The binding site on this EthD domain-containing protein from Massarineae posed a problem of mixed chemistry. Its helices carried methionine, isoleucine and tyrosine side chains alongside acidic and small polar residues, with loops and strands nearby. A binder had to cover the nonpolar surface while leaving the polar groups access to a partner or to water.

Target sequence: MKFTLTHYRKAGRTHEEFMEWLVLVHLPKAIPIFQKHGITGYALFDTPATINDPFRQAIQQVNPTWEVADYDCFIEYTLPSVDTITNVMGDPEWIEAVSDQYDYVDVTKALLSVGTHTQYLAGGNVLSPPTIL

Starting design, a helical minibinder of 92 residues: SSAAERAAREIAEAMLREIKEASENDPELAEALLEEFGEEIAAVAQIIREAGGPENVNWLKVLYLLVQIYAAVKRLIRDFRARRDDRDDRDD

Folding the sequences together gives this model.
């Protein structure tokens, strides 16, 4: 199954500062703990201003009632169950690994989901017929 | 209760015990902990109160917040004590 999480940076941080911390400081500590608990995938979706700001301006011209997301990143985990999330959070190694996260992440903001992921088209090829789920 | 509720309760109890023990006879550390974390701990308590019963609480959200707060509490206590130990060693 898939679990998704958004992050917003702490007030006073730049997007670039947050993403650098996430990738270079946080992830090296976090990934071994993810592997320990049976997480088999971690995918990071970045929103750099050089891409996202022109896109937001263009979308406002198409339909000003549409919103372009304002999170700094979107993370997709591949894991066996929701219990995996609880198991990671309760690990003493995890509590230590996130000791600096309070300085970089606005912990009051997140969108969370659980779901499934089916690829119907990848690399320009149809992979799964759009028939039965 | 759910696994997330049990984990949240265990972390909350561990955090509050560690804050109480760190604050005993140390008013400077007690003040630093209150200043840094008082509002966020109160916000978690408010989330629980507003739900109107444990079956209505978003325990995954509560667990996430408590993990972040507790990790930062442990770091602050450790850093605060390390600075004091360095001063005491120099003064003695």
């Amino acid at each position: 199954m898939k679990f998704t999480l958004t992050h917003y940076r702490k007030a006073g941080r730049t997007h670039e500062e947050f993403m650098e911390w996430l990738v270079l400081v946080h992830l090296p500590k976090a990934i071994p703990i993810f592997q320990k608990h049976g997480i088999t995938g971690y995918a990071l979706f970045d929103t750099p201003a050089t891409i996202n700001d022109p896109f937001r301006q263009a979308i406002q011209q198409v339909n000003p009632t549409w919103e372009v997301a304002d999170y700094d990143c979107f993370i997709e985990y591949t894991l066996p169950s929701v219990d995996t999330i609880t198991n990671v959070m309760g690990d003493p190694e995890w509590i230590e690994a996130v000791s600096d996260q309070y300085d970089y992440v606005d912990v009051t903001k997140a969108l969370l989901s659980v779901g499934t992921h089916t690829q119907y088209l990848a690399g320009g090829n149809v992979l799964s017929p759009p028939t039965i789920l | 209760s759910s696994a997330a509720e049990r984990a949240a309760r265990e972390i909350a109890e561990a955090m509050l015990r560690e804050i109480k023990e760190a604050s005993e006879n140390d008013p400077e550390l007690a003040e630093a902990l209150l200043e840094e974390f008082g509002e966020e701990i109160a916000a978690v308590a408010q989330i629980i109160r507003e739900a109107g019963g444990p079956e209505n609480v978003n325990w995954l959200k509560v667990l996430y917040l408590l993990v972040q707060i507790y990790a930062a509490v442990k770091r602050l206590i450790r850093d605060f004590r390390a600075r004091r130990d360095d001063r005491d060693d120099r003064d003695d």

All structures and outcomes described here were computed, and none was tested by experiment.

At the start, the binder's third helix supplied most of the interface. It laid nonpolar side chains against the target's Met89, Ile95 and Val107, and its Arg75 and Arg78 formed salt bridges with the target's Asp103 and Glu96. The binder's second helix met the target's Tyr102. Each candidate was compared with the parent sequence, meaning the best design up to that point.

## Candidate 1: Leu65Tyr + Val67Leu

Predicted affinity was much lower with Leu65Tyr + Val67Leu. In the binder's third helix, Leu65 had rested against the target's Val107, and Val67 against its Met89. The mutant could not be placed reliably on the target. Both replacements were larger, so crowding was plausible, but neither could be blamed individually.

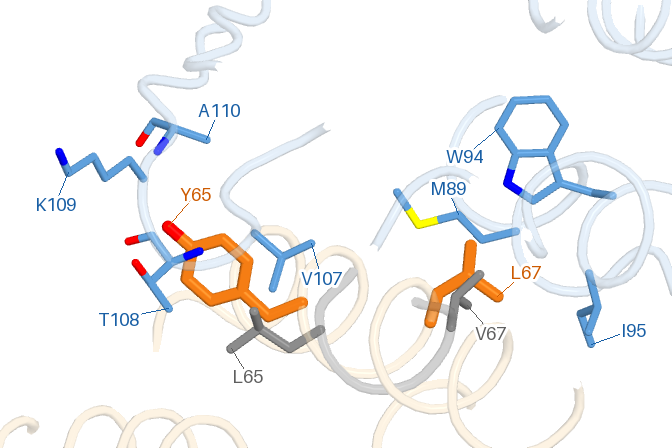
Leu65Tyr + Val67Leu near the target's Met89 and Val107, with old side chains gray, new ones orange and target residues blue. The close-ups each come from a single predicted structure, whose polar contacts are dashed; the description keeps to bonds found in a majority of the models.

## Candidate 2: Val67Arg

Val67Arg had a strongly negative predicted effect. Valine had offered the target's Met89 a compact nonpolar partner, whereas arginine left the binding arrangement uncertain. A long, charged side chain was probably hard to accommodate against this hydrophobic surface.

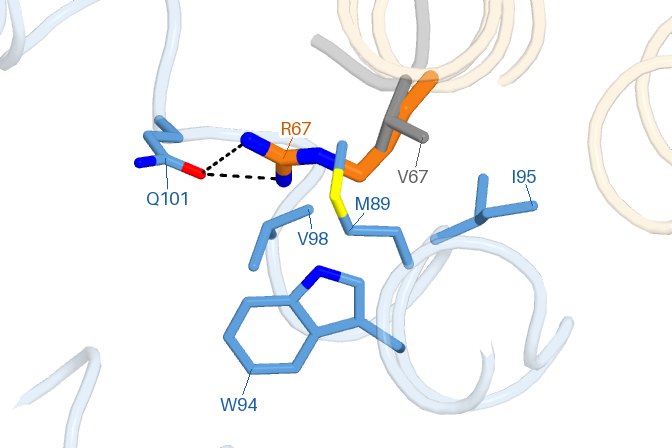
Val67Arg near the target's Met89, Trp94 and Ile95.

## Candidate 3: Ala43Val

With Ala43Val, predicted affinity rose. The alanine, in the binder's second helix, had made no consistent contact, but valine reached the target's loop residue Thr108. Its extra methyl groups probably filled unused space. The binder's Glu36 also settled against the target's Tyr102, and its Tyr64 against Leu5. This candidate became the parent sequence.

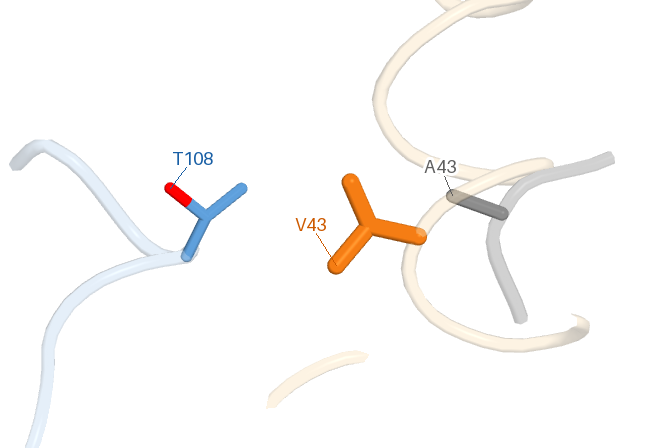
Ala43Val beside the target's Thr108.

## Candidate 4: Phe37Met

Phe37Met lowered predicted affinity. Methionine still touched the target's Tyr102, as phenylalanine had, but the neighboring binder residue Glu36 lost its packing there. A new contact between the binder's Lys74 and the target's Ile95 did not compensate. A flat, rigid ring probably suited the tyrosine better than a flexible chain did.

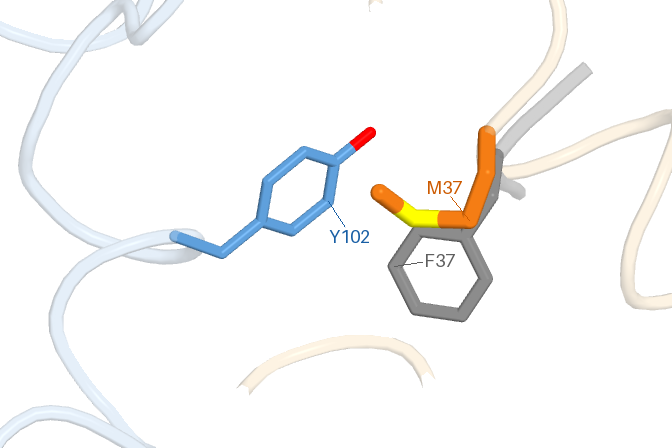
Phe37Met beside the target's Tyr102.

## Candidate 5: Phe37Arg

The predicted effect of Phe37Arg was sharply negative. The phenylalanine ring that had met the target's Tyr102 was gone, and no dependable model of the complex emerged. Arginine can stack with aromatic rings, but here it probably added the cost of burying a charge to the loss of shape already seen with methionine.

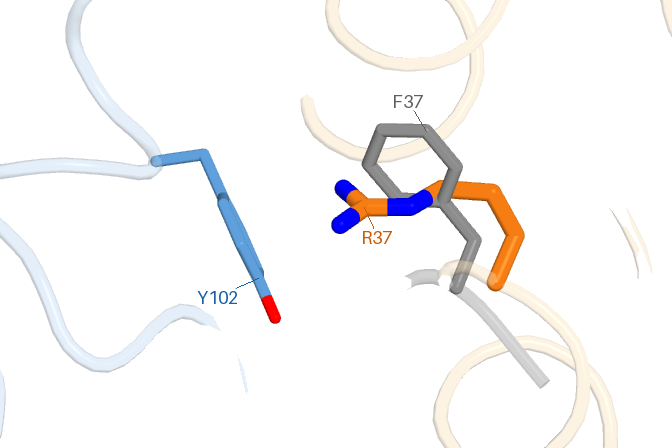
Phe37Arg near the target's Tyr102.

## Candidate 6: Tyr70Glu

Predicted affinity fell with Tyr70Glu. The tyrosine, in the binder's third helix, had covered the target's Ile95, while glutamate made no lasting contact. A carboxylate favors water and has little to offer an isoleucine, so the mutation probably left part of that nonpolar surface exposed.

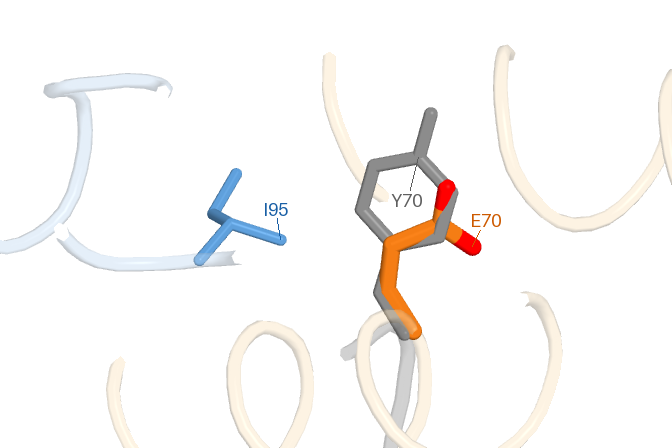
Tyr70Glu near the target's Ile95.

## Candidate 7: Ala4Gln + Ala71Gln

Ala4Gln + Ala71Gln gave a much lower predicted affinity. The binder's Ala4, in the first helix, had only grazed the target's Thr86, whereas Ala71 had nestled against Ile95 and Val98. The mutant's position on the target was unresolved. A larger, polar residue in the close quarters of position 71 seemed the likelier cause, although the mutations were not tested separately.

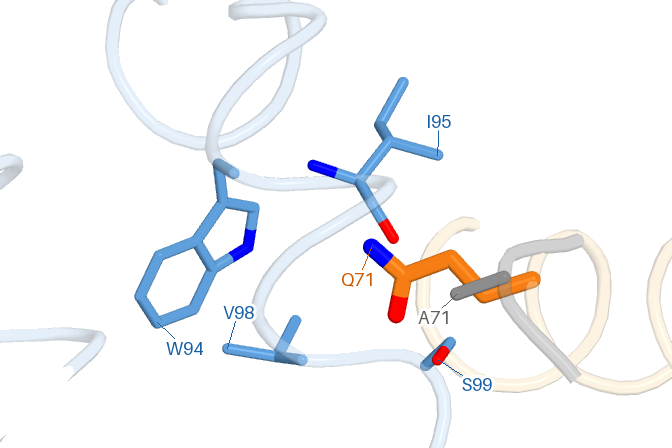
Ala71Gln near the target's Ile95 and Val98.

## Candidate 8: Phe37Met + Ile69Pro

For Phe37Met + Ile69Pro, the predicted effect was heavily negative. The binder's Phe37 had leaned on the target's Tyr102 and Ile69 had brushed it, but the mutant yielded no trustworthy complex. Phe37Met alone had done less harm, which implicated the proline. Lacking a backbone amide hydrogen, it may have disrupted the binder's main contact helix.

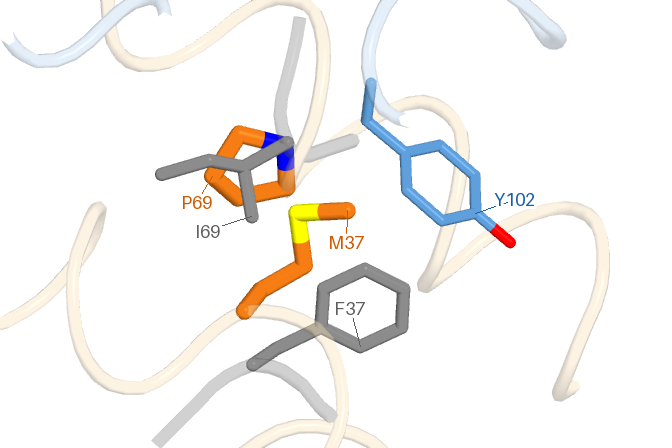
Phe37Met + Ile69Pro around the target's Tyr102.

## Candidate 9: Glu36Asp + Arg75Tyr

Predicted affinity dropped steeply with Glu36Asp + Arg75Tyr. The binder's Glu36 had touched the target's Tyr102 and made a backbone hydrogen bond with it. Arg75 had lain against the target's Ser99, hydrogen-bonded to its backbone and paired with Asp103. With no reliable placement for the mutant, the loss could not be traced to either mutation or to any particular bond.

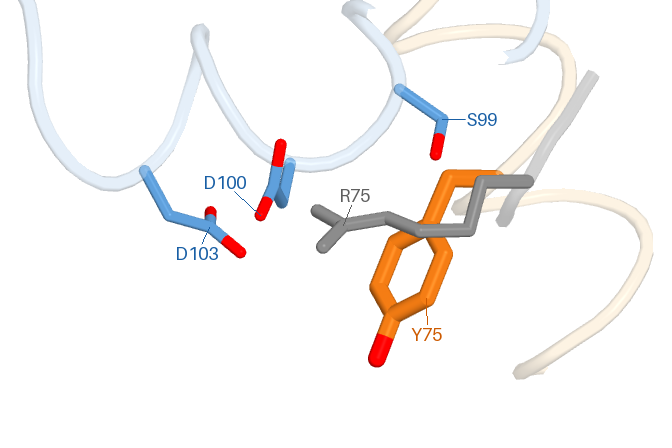
Arg75Tyr near the target's Ser99, Asp100 and Asp103.

## Candidate 10: Ala7Lys

Ala7Lys had a positive predicted effect. From the binder's first helix, alanine had scarcely reached the target's Thr86, while lysine lay against both Thr86 and Gly90. Its hydrocarbon stem could plausibly cover these small residues while its charge stayed in water. The binder's Leu60 also gained contact with the target's Phe3. The mutation joined Ala43Val in the parent sequence.

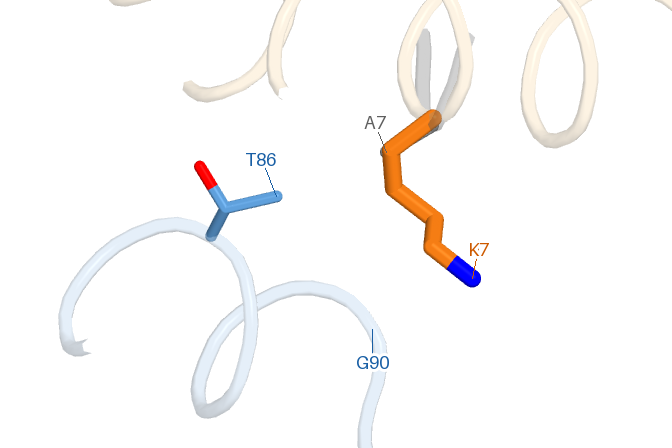
Ala7Lys beside the target's Thr86 and Gly90.

## Candidate 11: Val67Thr

Val67Thr left predicted affinity essentially unchanged. Threonine, close to valine in shape, kept the contact with the target's Met89 and added a hydrogen bond to its backbone. That bond may only have repaid the cost of taking a hydroxyl out of water. The parent sequence kept valine.

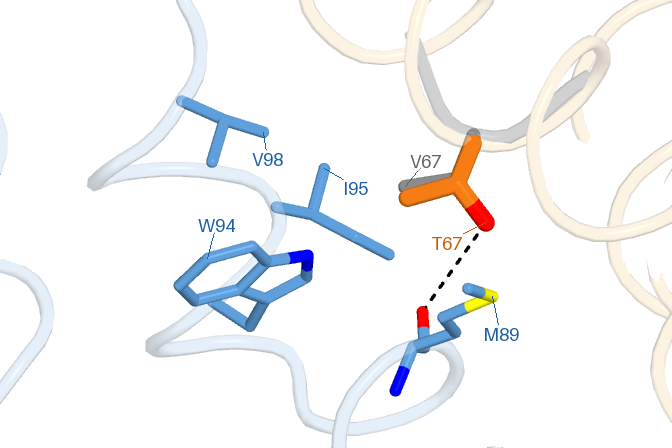
Val67Thr beside the target's Met89, with Trp94 and Ile95 nearby.

## Candidate 12: Ile11Leu

With Ile11Leu, predicted affinity was lower. Isoleucine, in the binder's first helix, had skimmed the target's Ile95, and leucine made similarly faint contact with Met89 and Ile95. Farther away, the binder's Val43 lost the target's Thr108 and Leu60 lost Phe3. The altered branching may have shifted the binder's helices against one another.

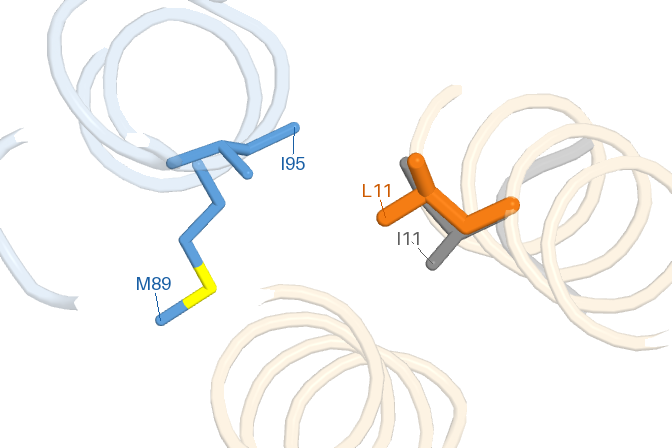
Ile11Leu near the target's Met89 and Ile95.

## Candidate 13: Glu50Asp

The predicted effect of Glu50Asp was neutral. Neither acid engaged the target consistently from this position in the binder's second helix. The contact between the binder's Leu60 and the target's Phe3 disappeared at no evident cost, suggesting that it mattered little alone. The mutation was not kept.

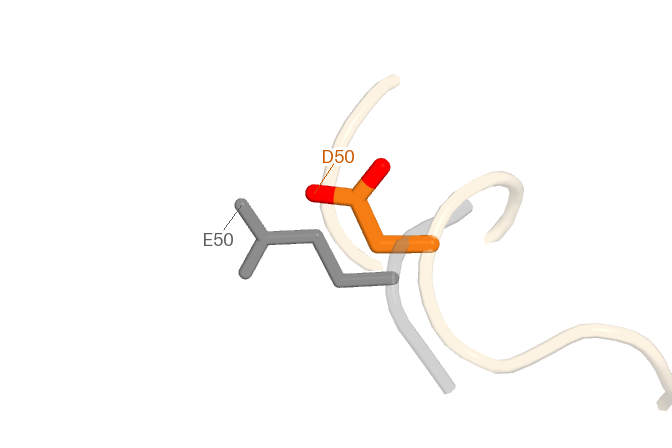
Glu50Asp, with no target residue close enough to be drawn.

## Candidate 14: Glu40Asp + Gln68Asn

Predicted affinity was higher with Glu40Asp + Gln68Asn. Each mutation shortened a side chain while preserving its functional group. The binder's Asp40 kept the hydrogen bond and packing with the target's Tyr102 but gave up Thr108. Asn68 retained glutamine's contacts with the target's Gln101 and Val107 and added a hydrogen bond to Gln101.

Nearby, the binder's Leu65 reached the target's Thr108 and Ile69 settled against Tyr102. In exchange, the binder's Glu36, Leu60 and Tyr64 lost their packing with Tyr102, Phe3 and Leu5, respectively, and Glu36 came near the like-charged Asp103. The shorter side chains may have allowed a closer fit, though neither could be credited alone. Both entered the parent sequence.

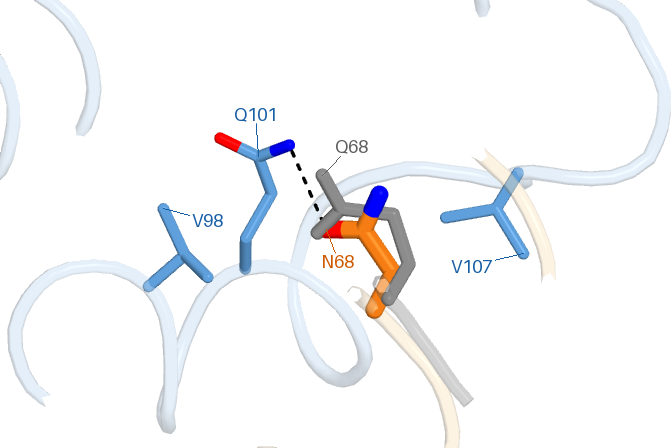
Gln68Asn among the target's Val98, Gln101 and Val107.

## Candidate 15: Val67Thr

On the updated parent sequence, Val67Thr made no appreciable difference to predicted affinity. Threonine again touched the target's Met89 and hydrogen-bonded to its backbone, while the binder's Asp40 reached Thr108 and Tyr64 regained Leu5. The additional contacts brought no net benefit, and valine stayed.

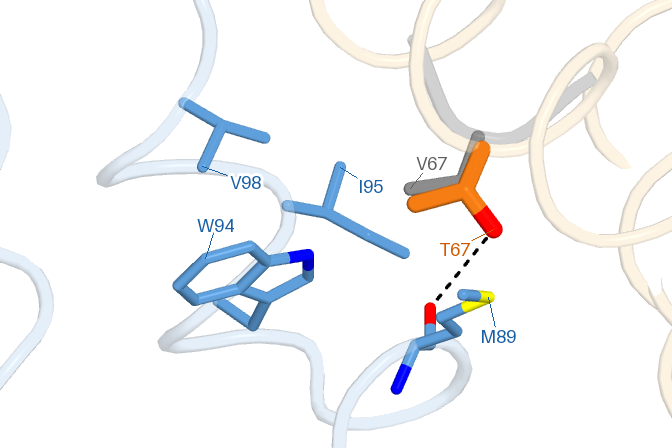
Val67Thr near the target's Met89, Ile95 and Val98.

## Candidate 16: Leu65Ile

Leu65Ile raised predicted affinity. Isoleucine met the same target loop residues as leucine, Val107 and Thr108. The new contacts arose elsewhere, with the binder's Asp40 reaching the target's Thr108, Leu60 reaching Phe3 and Lys61 reaching Leu112. A different shape at the same size may have seated the helix better against the loop and adjacent strands. This became the parent sequence.

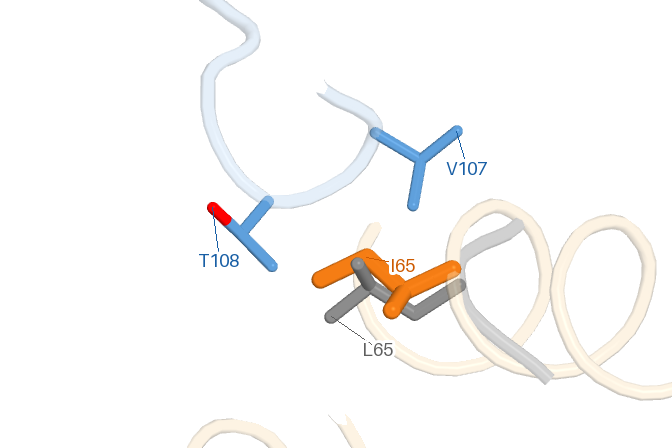
Leu65Ile beside the target's Val107 and Thr108.

## Candidate 17: Arg75Ile

Predicted affinity held steady with Arg75Ile. Isoleucine stayed against the target's Ser99 but could make neither the hydrogen bond to its backbone nor the salt bridge with Asp103. Those bonds apparently contributed little net, perhaps because water competed for them. The failure of Glu36Asp + Arg75Tyr was therefore unlikely to reflect their loss alone. Arginine was retained.

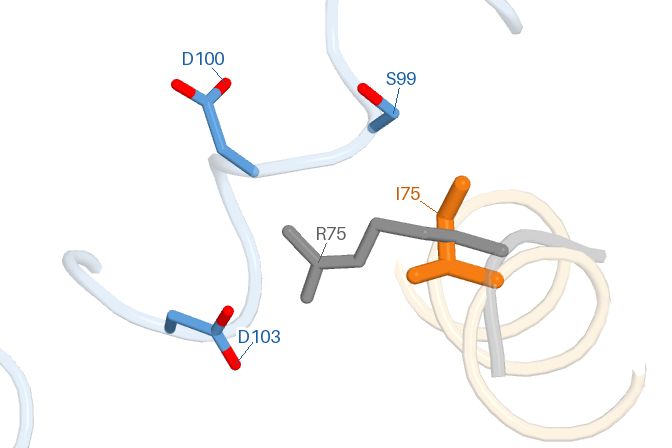
Arg75Ile near the target's Ser99, Asp100 and Asp103.

## Candidate 18: Ala71Pro

Ala71Pro produced a large negative predicted effect. Alanine had touched the target's Ile95 and Val98, whereas proline touched Ile95 and Ser99. The binder's first helix also changed partners: Ala4 met the target's Val82 and Asp83, and Lys7 traded Gly90 for a hydrogen bond to Asn87. The binder's Leu60 lost Phe3, and Glu36 moved away from Asp103. Proline probably distorted the third helix and shifted the binder out of its better fit.

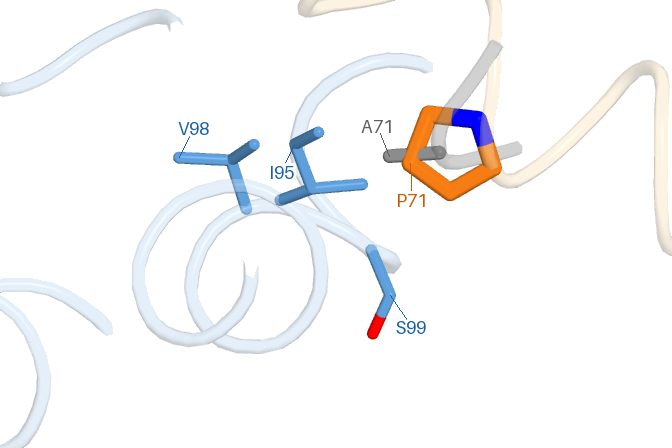
Ala71Pro among the target's Ile95, Val98 and Ser99.

## Candidate 19: Asp86Gly

Asp86Gly had a negligible predicted effect. This position, near the binder's C-terminus, had no persistent contact with the target as either aspartate or glycine. The parent sequence stayed as it was.

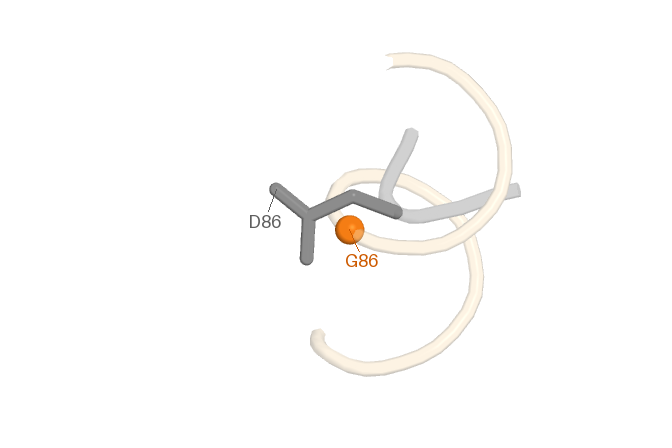
Asp86Gly, with no target residue near enough to be shown.

## What the predictions favored

The best design was candidate 16, carrying Ala7Lys + Glu40Asp + Ala43Val + Leu65Ile + Gln68Asn. Its predicted affinity was much higher than that of the starting design, and its interface was modelled with confidence.

Final design: SSAAERKAREIAEAMLREIKEASENDPELAEALLEEFGEDIAVVAQIIREAGGPENVNWLKVLYILVNIYAAVKRLIRDFRARRDDRDDRDD

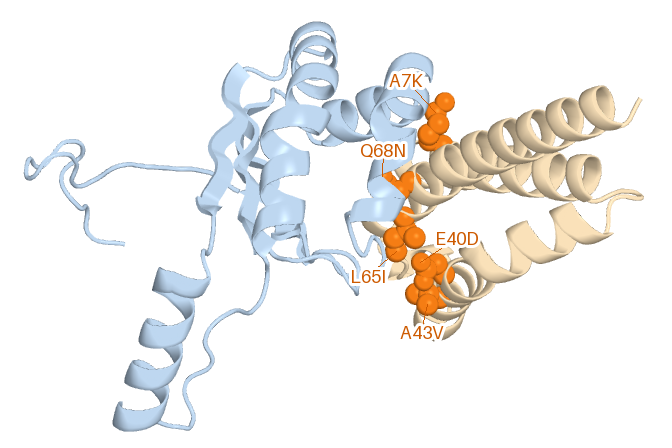
The final complex, with the target pale blue, the binder pale orange and side chains that differ from the start as orange spheres.

The predictions favored an unbroken third helix with closely fitting, mostly nonpolar side chains. Binder position 67 suited a compact branched residue, valine or threonine, against the target's Met89. Tyr70 and the small Ala71 covered the target's Ile95, and isoleucine was preferred at position 65, against Val107 and Thr108. The binder's Leu60, Lys61, Leu63 and Tyr64 completed this face, although they were never varied.

At the target's Tyr102, the favored partner was an aromatic ring at binder position 37. The short polar residues Asp40 and Asn68, supported only as a pair, hydrogen-bonded to the target's Tyr102 and Gln101. At the margins, the binder's Val43 and Lys7 usefully reached surface that alanines had left largely uncovered.

Extra polar bonds were no guarantee of higher predicted affinity, since adding one at position 67 or removing those at position 75 changed little. The predictions argued most clearly against charged replacements at binder positions 37, 67 and 70 and against proline within the contact helix, and more tentatively against added bulk at positions 65, 67 and 71.